# Replacements in a nanobody against acyl-homoserine-lactone synthase

The target is acyl-homoserine-lactone synthase from Azospirillaceae.

Target sequence: MSSLRVVNFSGPDSPELLAQAWRLRHRVFREGLGWDVASVDLLEFDGFDRKAWHCAALQGGRMVGYWRALPTTEPYLLERDFPMLLGDRPAPHAPDVWEISRFVICPDVANRRDVGKVLVQAIGAFGVARAANRLIAVVEPAFGRFVRLCGLPVTEETTPIHVGQGHKGDIHAVIIALDVPAYATSPSSRTTAGADPRAA

Starting nanobody, numbered sequentially like the target: QVKLQQSGGGLVQPGGSLRLSCAASESISSINRAGWYRQAPGNQRELVATISSAGITDYADSVKGRFTISRDNAKNTVYLQMNNLEPGDTAVYYCNLVKYLGFGSRIDYWGQGTQVTVSS

Predicted structure:
């Protein structure tokens, strides 16, 4: 069994990897209707993908996990889809603030937890490599706990806020954030110190 | 939370046309997918048409060539133009909007439903 390899890429430089990411996103995100519904999309992509930096976990050339980073100097998910989470606060717009989204893991891999941990640690490494001030994401609270268990000391910047309905009922979301300078000098960053972001 | 208000249904003769509207309470400019579903008495809810954020459309075979889904982001509204209606199109029609959180979760918003009746 091949070891996990983490790669960072832009869409123009790696169109085959981007196509794999869109297929993986489709597999993970098509669920939730609970009806006898034919799939109508084989690829899941959106307008944010053009300006994104992408990160993938590969196992034997197969993409088994993925996330993207959006610059907050361009339109991004929180401000466009979930502005209610901000309350009266303005959405961040700064070259040192990035939004992470589309975090997905292939549902049928045997080592899902290892893939998740590697990818979360790669998020921390991305922030350090970019000299970011903050990384943010819109998540259900359970994913915030998962991210912390993987060694990334994110904090919740909101209480859980109702954002709608999913297949299993009500969905609540929070903004989570990583203070990148604090992380970079903390013991938590040492669990990712051997994963040089430039070497990945 | 996005609220969806539907309008435009009613009674029509076979061969007639109707246009359904679904107005959202908030901006829909970045909605990942919009769709129309229908449910006839005694049946499961079935997909009729979808439109992605990129404008890619898809249709159930039973309505291809007769129905057209569209979206107007400036008006925060999704439409279903239904032409050449048949008695088999009689159903309650529901609009659906989909958003995704950053990590994994899909959110569905549903309209209240609109009755379409095609009388023979």
């Amino acid at each position: 069994m091949s070891s996990l390899r983490v790669v960072n890429f832009s869409g123009p430089d790696s169109p085959e990897l981007l196509a794999q990411a869109w297929r993986l996103r489709h597999r993970v995100f098509r669920e939730g209707l609970g009806w006898d519904v034919a799939s109508v999309d084989l690829l899941e992509f959106d307008g944010f993908d053009r300006k994104a930096w992408h990160c993938a976990a590969l196992q034997g050339g197969r993409m088994v996990g993925y996330w993207r980073a959006l610059p907050t100097t361009e339109p991004y998910l929180l401000e466009r889809d979930f502005p209610m989470l901000l309350g009266d606060r303005p959405a961040p717009h700064a070259p040192d603030v990035w939004e992470i989204s589309r975090f997905v893991i292939c549902p049928d891999v045997a080592n899902r937890r290892d893939v998740g941990k590697v990818l979360v640690q790669a998020i921390g490494a991305f922030g350090v490599a970019r000299a970011a001030n903050r990384l943010i994401a819109v998540v259900e609270p359970a994913f915030g706990r998962f991210v912390r268990l993987c060694g990334l000391p994110v904090t919740e910047e909101t209480t859980p806020i109702h954002v709608g309905q999913g297949h299993k009922g009500d969905i609540h979301a929070v903004i989570i954030a990583l203070d990148v300078p604090a992380y970079a000098t903390s013991p938590s960053s040492r669990t990712t110190a051997g994963a040089d972001p430039r070497a990945a | 939370q996005v609220k969806l208000q539907q309008s435009g249904g009613g009674l029509v003769q076979p061969g007639g046309s109707l246009r359904l509207s679904c107005a959202a309470s908030e901006s829909i400019s970045s909605i990942n997918r919009a769709g129309w579903y229908r449910q006839a008495p005694g049946n499961q809810r079935e997909l009729v048409a979808t439109i992605s954020s990129a404008g890619i459309t898809d249709y159930a075979d039973s309505v291809k060539g007769r129905f057209t889904i569209s979206r107007d982001n400036a008006k925060n509204t999704v439409y279903l133009q239904m032409n050449n209606l048949e008695p088999g199109d009689t159903a309650v029609y529901y609009c659906n909007l989909v958003k995704y959180l950053g990590f994994g979760s899909r959110i569905d918003y549903w309209g209240q439903g609109t009755q379409v009746t095609v009388s023979s």

All structures and changes in binding described here are computed predictions, not measurements.

## Tyr100 to Phe, Leu101 to Ile

In the binder's CDR3, Tyr100 rests on target Phe29 and Arg102, and Leu101 on target Phe82, Val139, Glu140 and Ala173. What happens when they become Phe and Ile?

Predicted binding is reduced, and the starting sequence remains the working design. The variant cannot be placed reliably on the target. Both replacements are conservative, so the fit may be sensitive to the lost hydroxyl or the shifted branch point.

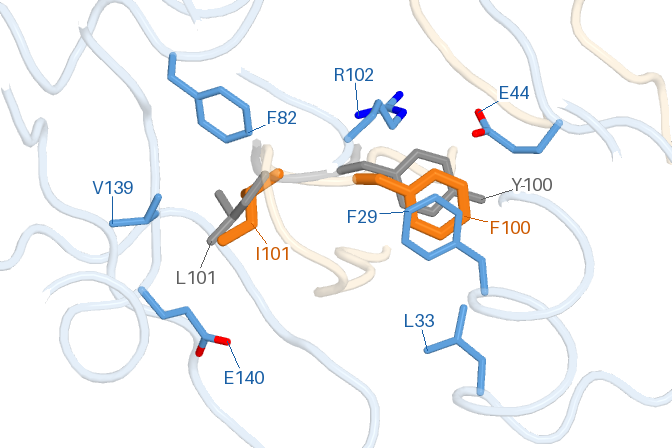
Tyr100 to Phe and Leu101 to Ile near target Phe29, Phe82, Arg102 and Val139, with old side chains gray, new ones orange and target residues blue. Only one of the repeated predictions is pictured each time, with dashes for its possible hydrogen bonds; the description keeps to bonds found in a majority of the models.

## Arg33 to Asn, Ser53 to Asn

Binder Arg33 in CDR1 has no lasting target contact, while Ser53 in CDR2 grazes target Phe45 and Asp46. Does Asn at both positions matter?

Predicted binding is essentially unchanged, and neither replacement is kept. Each Asn engages the target as little as its predecessor, which probably explains the tolerance.

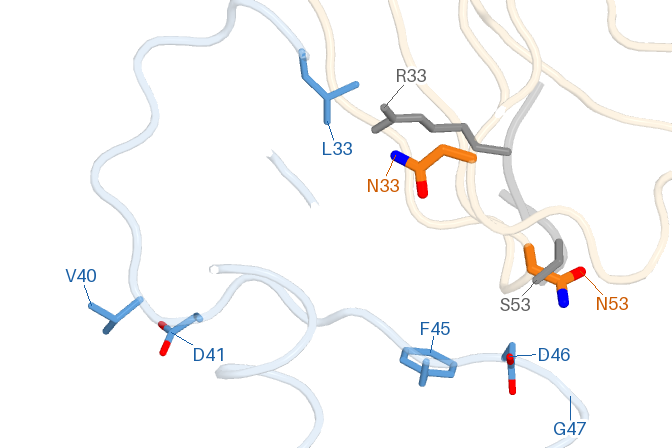
Arg33 to Asn and Ser53 to Asn near target Leu33, Phe45 and Asp46.

## Thr50 to Ser, Tyr100 to Gln

Binder Thr50 in CDR2 skims target Val40, and Tyr100 lies against target Phe29 and Arg102. How does a variant with Ser and Gln fare?

It is predicted to be neutral, so the working design stands. Ser50 loses the faint contact, but Gln100 keeps tyrosine's partners. Binder Leu101 adds a backbone hydrogen bond to target Arg102 and packing on Ile171. Position 100 apparently does not require a ring.

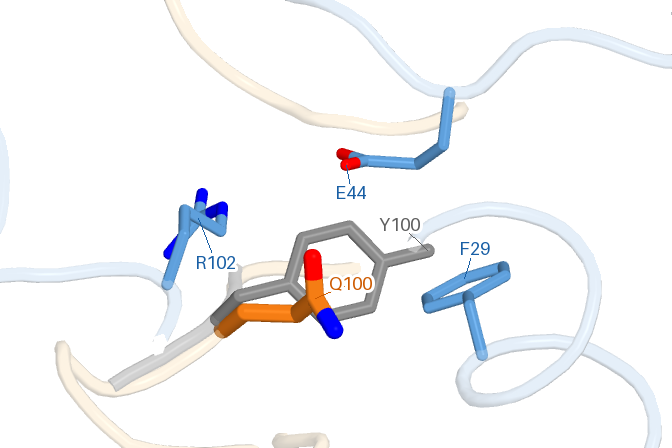
Tyr100 to Gln beside target Phe29, Glu44 and Arg102.

## Ser30 to Asp, Asp108 to Gly

Binder Ser30 in CDR1 hydrogen-bonds to target Asp81, and Asp108 in CDR3 pairs backbones with target Gln165. What follows from replacing them with Asp and Gly?

Computed binding goes down sharply, with no dependable arrangement of the complex, and the variant is dropped. Asp30 would face another negative charge, while a flexible Gly108 could loosen the backbone pairing. Either might be responsible.

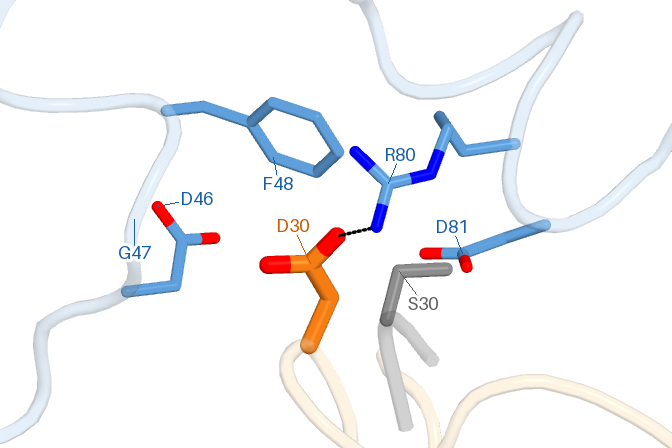
Ser30 to Asp near target Arg80 and Asp81.

## Ser29 to Gln, Asn32 to Asp

In CDR1, binder Ser29 makes no consistent contact, and Asn32 lightly touches target Glu44, Asp46 and Arg102. What do Gln29 and Asp32 do here?

Predicted binding is improved, and this becomes the working design. Asp32 forms a salt bridge with target Arg102, while Gln29 just reaches Arg80. Binder Ile56 and Asp58 settle against target Phe45 and Leu42, though Leu101 loses Val139. The salt bridge plausibly outweighs repulsion from nearby Glu44 and Asp46, but its effect is not isolated.

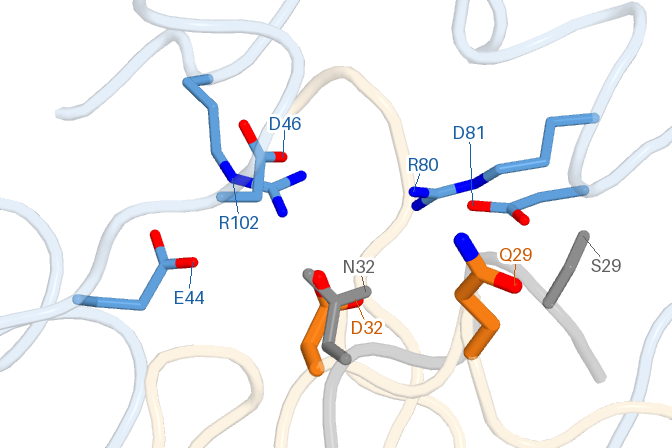
Ser29 to Gln and Asn32 to Asp near target Glu44, Asp46, Arg80 and Arg102.

## Asp58 to Lys, Tyr100 to Leu, Gly102 to Arg

Binder Asp58 in CDR2 bonds to the backbone of target Ser39 and leans on Leu42. Tyr100 contacts target Phe29, Glu44 and Arg102, and Gly102 in CDR3 pairs backbones with target Arg102, Phe103 and Val138. What if they become Lys, Leu and Arg?

The combination is predicted to be strongly deleterious and is set aside. No credible complex emerges. Arginine may not fit where glycine lies so close to the target's backbone, although the other replacements could contribute.

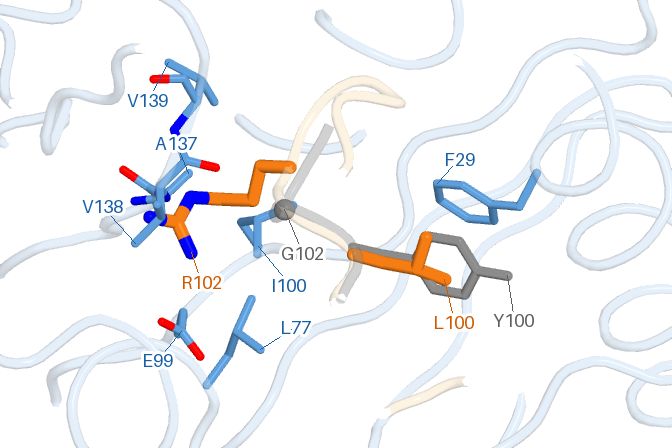
Tyr100 to Leu and Gly102 to Arg, overlaid on the working design's pose near target Phe29, Ile100 and Val138.

## Gly102 to Ser, Ile107 to Glu

Binder Gly102 makes those backbone bonds, while Ile107 in CDR3 nestles against target Phe82, Val163, Gly164 and Ile171. How do Ser and Glu compare?

Predicted binding is greatly reduced, the docking becomes uncertain, and the variant is discarded. Glu107 would put a charge on a hydrophobic patch, and even serine might crowd position 102.

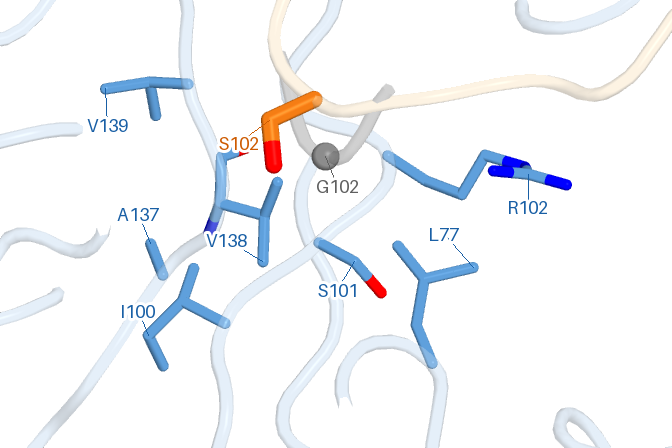
Gly102 to Ser, overlaid on the working design's pose near target Ser101, Arg102 and Val138.

## Gly102 to Arg, Phe103 to Leu, Gly104 to Ala

Next to Gly102 and its backbone bonds, binder Phe103 sits among target Ile100, Phe103, Ala137, Val139 and Phe143, and binder Gly104 brushes target Phe29 and Phe103. What comes of making this CDR3 stretch Arg, Leu and Ala?

The change is expected to hurt badly and is not kept. The binder's placement is again unresolved. Adding side chains at both glycines may keep the loop from seating.

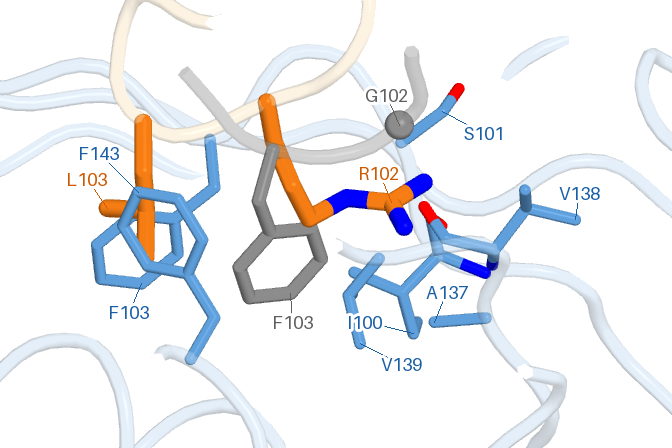
Gly102 to Arg and Phe103 to Leu, overlaid on the working design's pose near target Ile100, Phe103, Val139 and Phe143.

## Gly104 to Arg, Tyr109 to Val

Binder Gly104 only grazes the target, and Tyr109 in CDR3 hydrogen-bonds to the backbone of target Val163. Where do Arg and Val take the design?

Computed binding goes down, leaving the working design in place. Arg104 reaches target Phe143 but also approaches the positive Arg112, and Val109 makes no lasting contact. Repulsion and the lost bond probably outweigh the added packing.

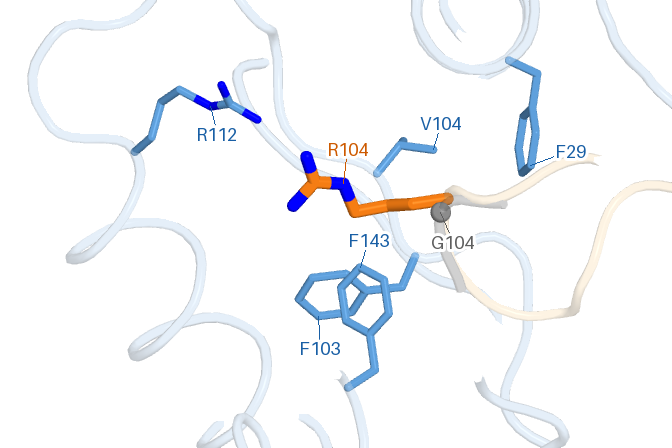
Gly104 to Arg near target Phe103, Arg112 and Phe143.

## Asp32 to Asn, Phe103 to Pro, Asp108 to His

Binder Asp32 bridges to target Arg102, Phe103 occupies the hydrophobic cluster around target Val139, and Asp108 pairs with target Gln165. What is the effect of Asn, Pro and His?

The variant is expected to reduce affinity and is not carried forward. Asn32 trades the salt bridge for a hydrogen bond to target Glu44, while His108 preserves the pairing. Pro103 retains only a slight touch on target Phe103, and binder Gly102 loses its bonds to target Arg102 and Phe103. Proline may distort the loop, a cost that new contacts from binder Leu47, Leu101 and Arg106 apparently do not repay.

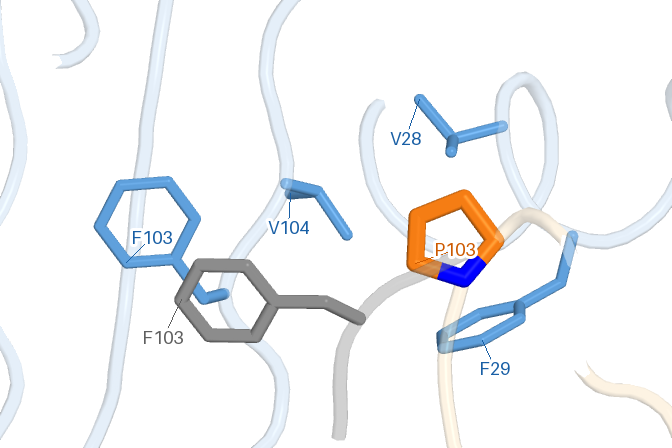
Phe103 to Pro near target Val28, Phe29 and Phe103, with the old binder overlaid on the new pose.

## Asp58 to Glu, Phe103 to Asn

Binder Asp58 contacts target Ser39 and Leu42, and Phe103 fills the cluster that includes target Ile100, Val139 and Phe143. What happens with Glu and Asn?

Predicted binding is greatly improved, making this the working design. Glu58 forms a salt bridge with target Arg30 and lies against Trp35 and Leu42. Asn103 keeps target Val139 and Phe143 and hydrogen-bonds to the backbone of Glu140. Binder Leu47 takes over from Tyr37 on target Trp35, and Tyr100 bonds to the backbone of target Phe29. Glutamate's longer reach and asparagine's amide may both help; their shares cannot be separated.

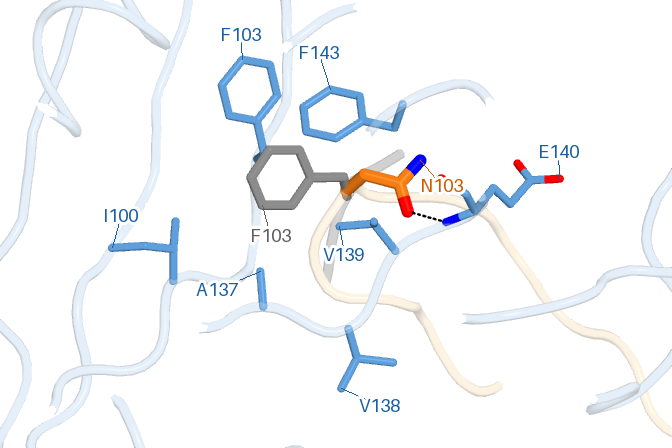
Phe103 to Asn among target Val139, Glu140 and Phe143.

## Tyr100 to Met, Leu101 to Val

Binder Tyr100 now bonds to target Phe29 and rests on it and Arg102, while Leu101 spans target Phe82, Val138, Val139, Glu140 and Ala173. How do Met and Val perform?

The pair is predicted to be deleterious and is dropped. Met100 keeps the packing without the hydrogen bond, and Val101 reaches only Phe82. Since the earlier Ile101 variant also lost ground, this site may prefer leucine's shape to side chains that branch beside the backbone.

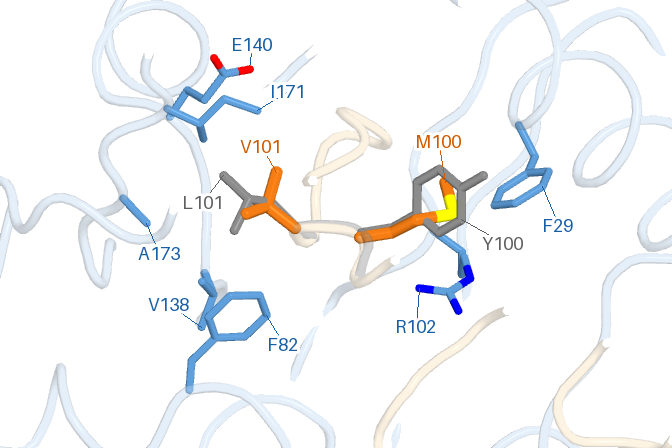
Tyr100 to Met and Leu101 to Val near target Phe29, Phe82, Val138 and Ala173.

## Gln29 to Lys, Ile56 to Thr, Gly102 to Phe

Binder Gln29 skims target Arg80, Ile56 in CDR2 rests on target Leu43 and Phe45, and Gly102 pairs with the target's backbone. What results from Lys, Thr and Phe?

Computed binding falls steeply, so the working design stays. Lys29 loses touch, and Thr56 only brushes target Asp41. Phe102 packs widely, including on target Ile100, Phe103 and Phe143, but gives up the bond to Val138, while binder Leu101 loses target Val139 and Ala173. The ring may gain its contacts by displacing the loop.

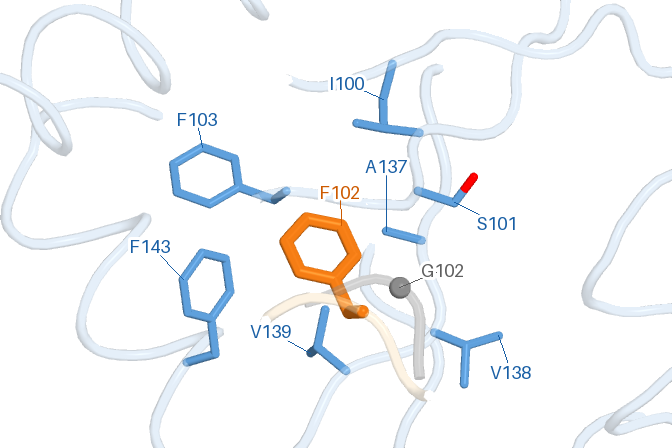
Gly102 to Phe among target Ile100, Phe103, Val138 and Phe143.

## Lys99 to His, Leu101 to Glu

Binder Lys99 in CDR3 bonds to the backbone of target Asp81 and lies on Phe82, which Leu101 contacts along with Val138 through Glu140 and Ala173. What do His and Glu bring?

They are expected to reduce affinity severely and are not retained. No trustworthy binding mode is found. Glu101 would carry a charge into a mostly hydrophobic site beside target Glu140, and His99 may be too short to replace lysine.

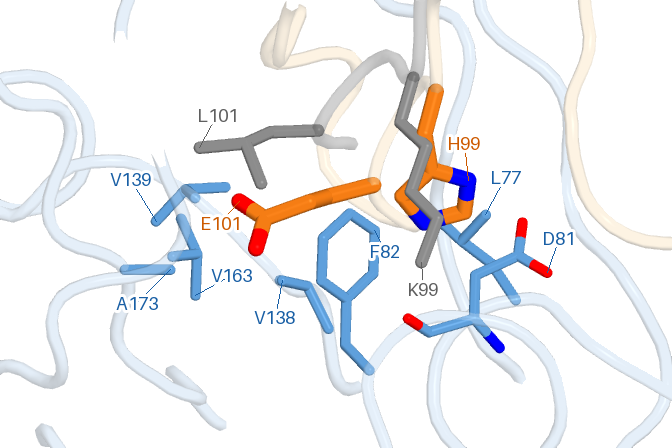
Lys99 to His and Leu101 to Glu, overlaid on the working design's pose near target Asp81, Phe82 and Val139.

## Ile56 to Phe, Ser105 to Asp

Binder Ile56 touches target Leu43 and Phe45, and Ser105 in CDR3 hydrogen-bonds to target Glu140. How does the design respond to Phe and Asp?

Predicted binding is reduced, and the variant is passed over. Phe56 keeps only Phe45. Asp105 still touches Glu140 but exchanges a hydrogen bond for like-charge repulsion, the likelier source of the loss.

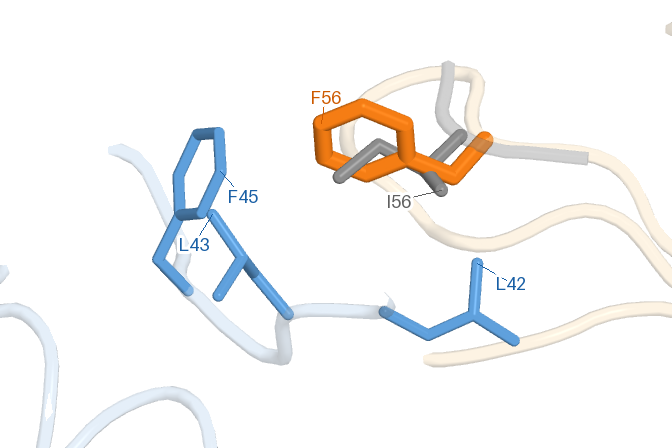
Ile56 to Phe beside target Leu42, Leu43 and Phe45.

## Ser52 to Asn, Ile56 to Gly, Asp108 to His

Binder Ser52 in CDR2 has no regular partner, Ile56 lies on target Leu43 and Phe45, and Asp108 pairs with target Gln165. What changes with Asn, Gly and His?

Computed binding goes up, and this becomes the working design. Asn52 bonds to the backbone of target Leu43, Gly56 merely grazes Leu42, and His108 keeps its pairing while adding contact with Gly166. Binder Arg33, Ser53 and Arg106 gain hydrogen bonds to target Phe29, Glu44 and Val28, respectively, while Lys99 and Tyr100 lose theirs. Removing isoleucine may let CDR2 settle closer, though no replacement can be credited alone.

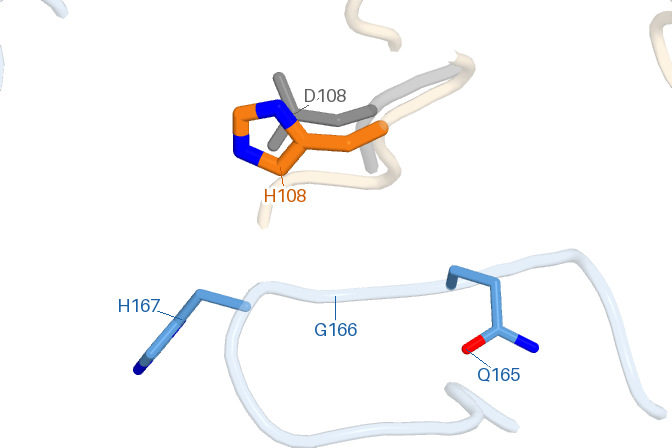
Asp108 to His beside target Gln165, Gly166 and His167.

## Gln29 to Lys, Lys99 to Arg

Binder Gln29 lightly touches target Arg80, as Lys99 now does target Asp81 and Phe82. Do Lys and Arg make a difference?

The variant is predicted to be neutral and is not adopted. Lys29 rests on Arg80, and Arg99 restores the bond to Asp81's backbone. Binder Ser30 and Arg106 gain hydrogen bonds, while Arg33 loses its own. These contacts do not explain the absence of a gain.

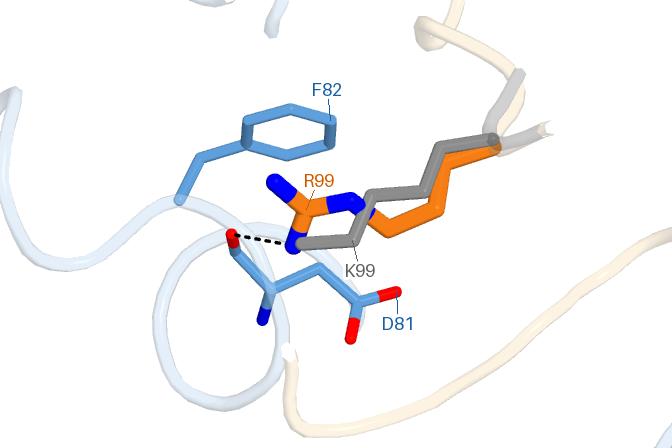
Lys99 to Arg beside target Asp81 and Phe82.

## The resulting design

The best design carries Ser29 to Gln, Asn32 to Asp, Ser52 to Asn, Ile56 to Gly, Asp58 to Glu, Phe103 to Asn and Asp108 to His. Its predicted binding is greatly improved over the start, and its interface is modelled with confidence.

Final sequence: QVKLQQSGGGLVQPGGSLRLSCAASESIQSIDRAGWYRQAPGNQRELVATINSAGGTEYADSVKGRFTISRDNAKNTVYLQMNNLEPGDTAVYYCNLVKYLGNGSRIHYWGQGTQVTVSS

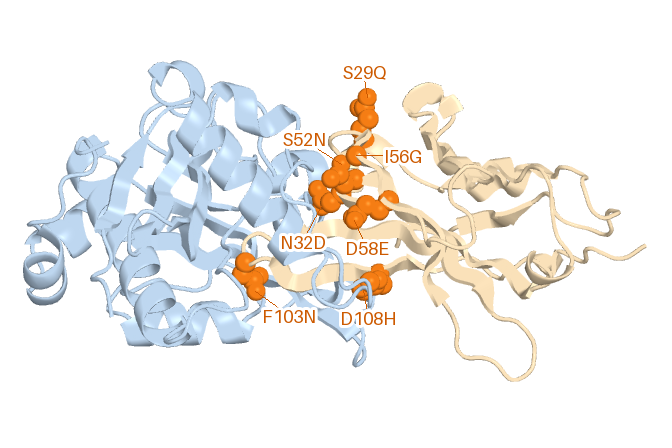
The whole final complex, with the target pale blue, the binder pale orange and side chains that differ from the start as orange spheres.

## What this target wants from a binder

Because replacements came in groups, these preferences are inferences. The predictions favor a CDR3 with Gly102 bonded to the backbone of target Arg102, Phe103 and Val138, and with hydrophobic Leu101 and Ile107 around target Phe82. Position 100 accepts Tyr or Gln against target Phe29, and Asn103 combines packing with a hydrogen bond. Ser105 suits target Glu140, while His108 and Tyr109 hold the backbone at target Gln165 and Val163.

In the other loops, the predictions favor acidic binder residues at 32 and 58, facing target Arg102 and Arg30, and Asn52 with Gly56 so that CDR2 can bond along target Leu43 to Phe45.

They disfavor any tested side chain at binder position 102, Ile, Val or Glu at 101, proline at 103 and a charge at 107. They also argue against placing like charges next to target Asp81, Arg112 or Glu140.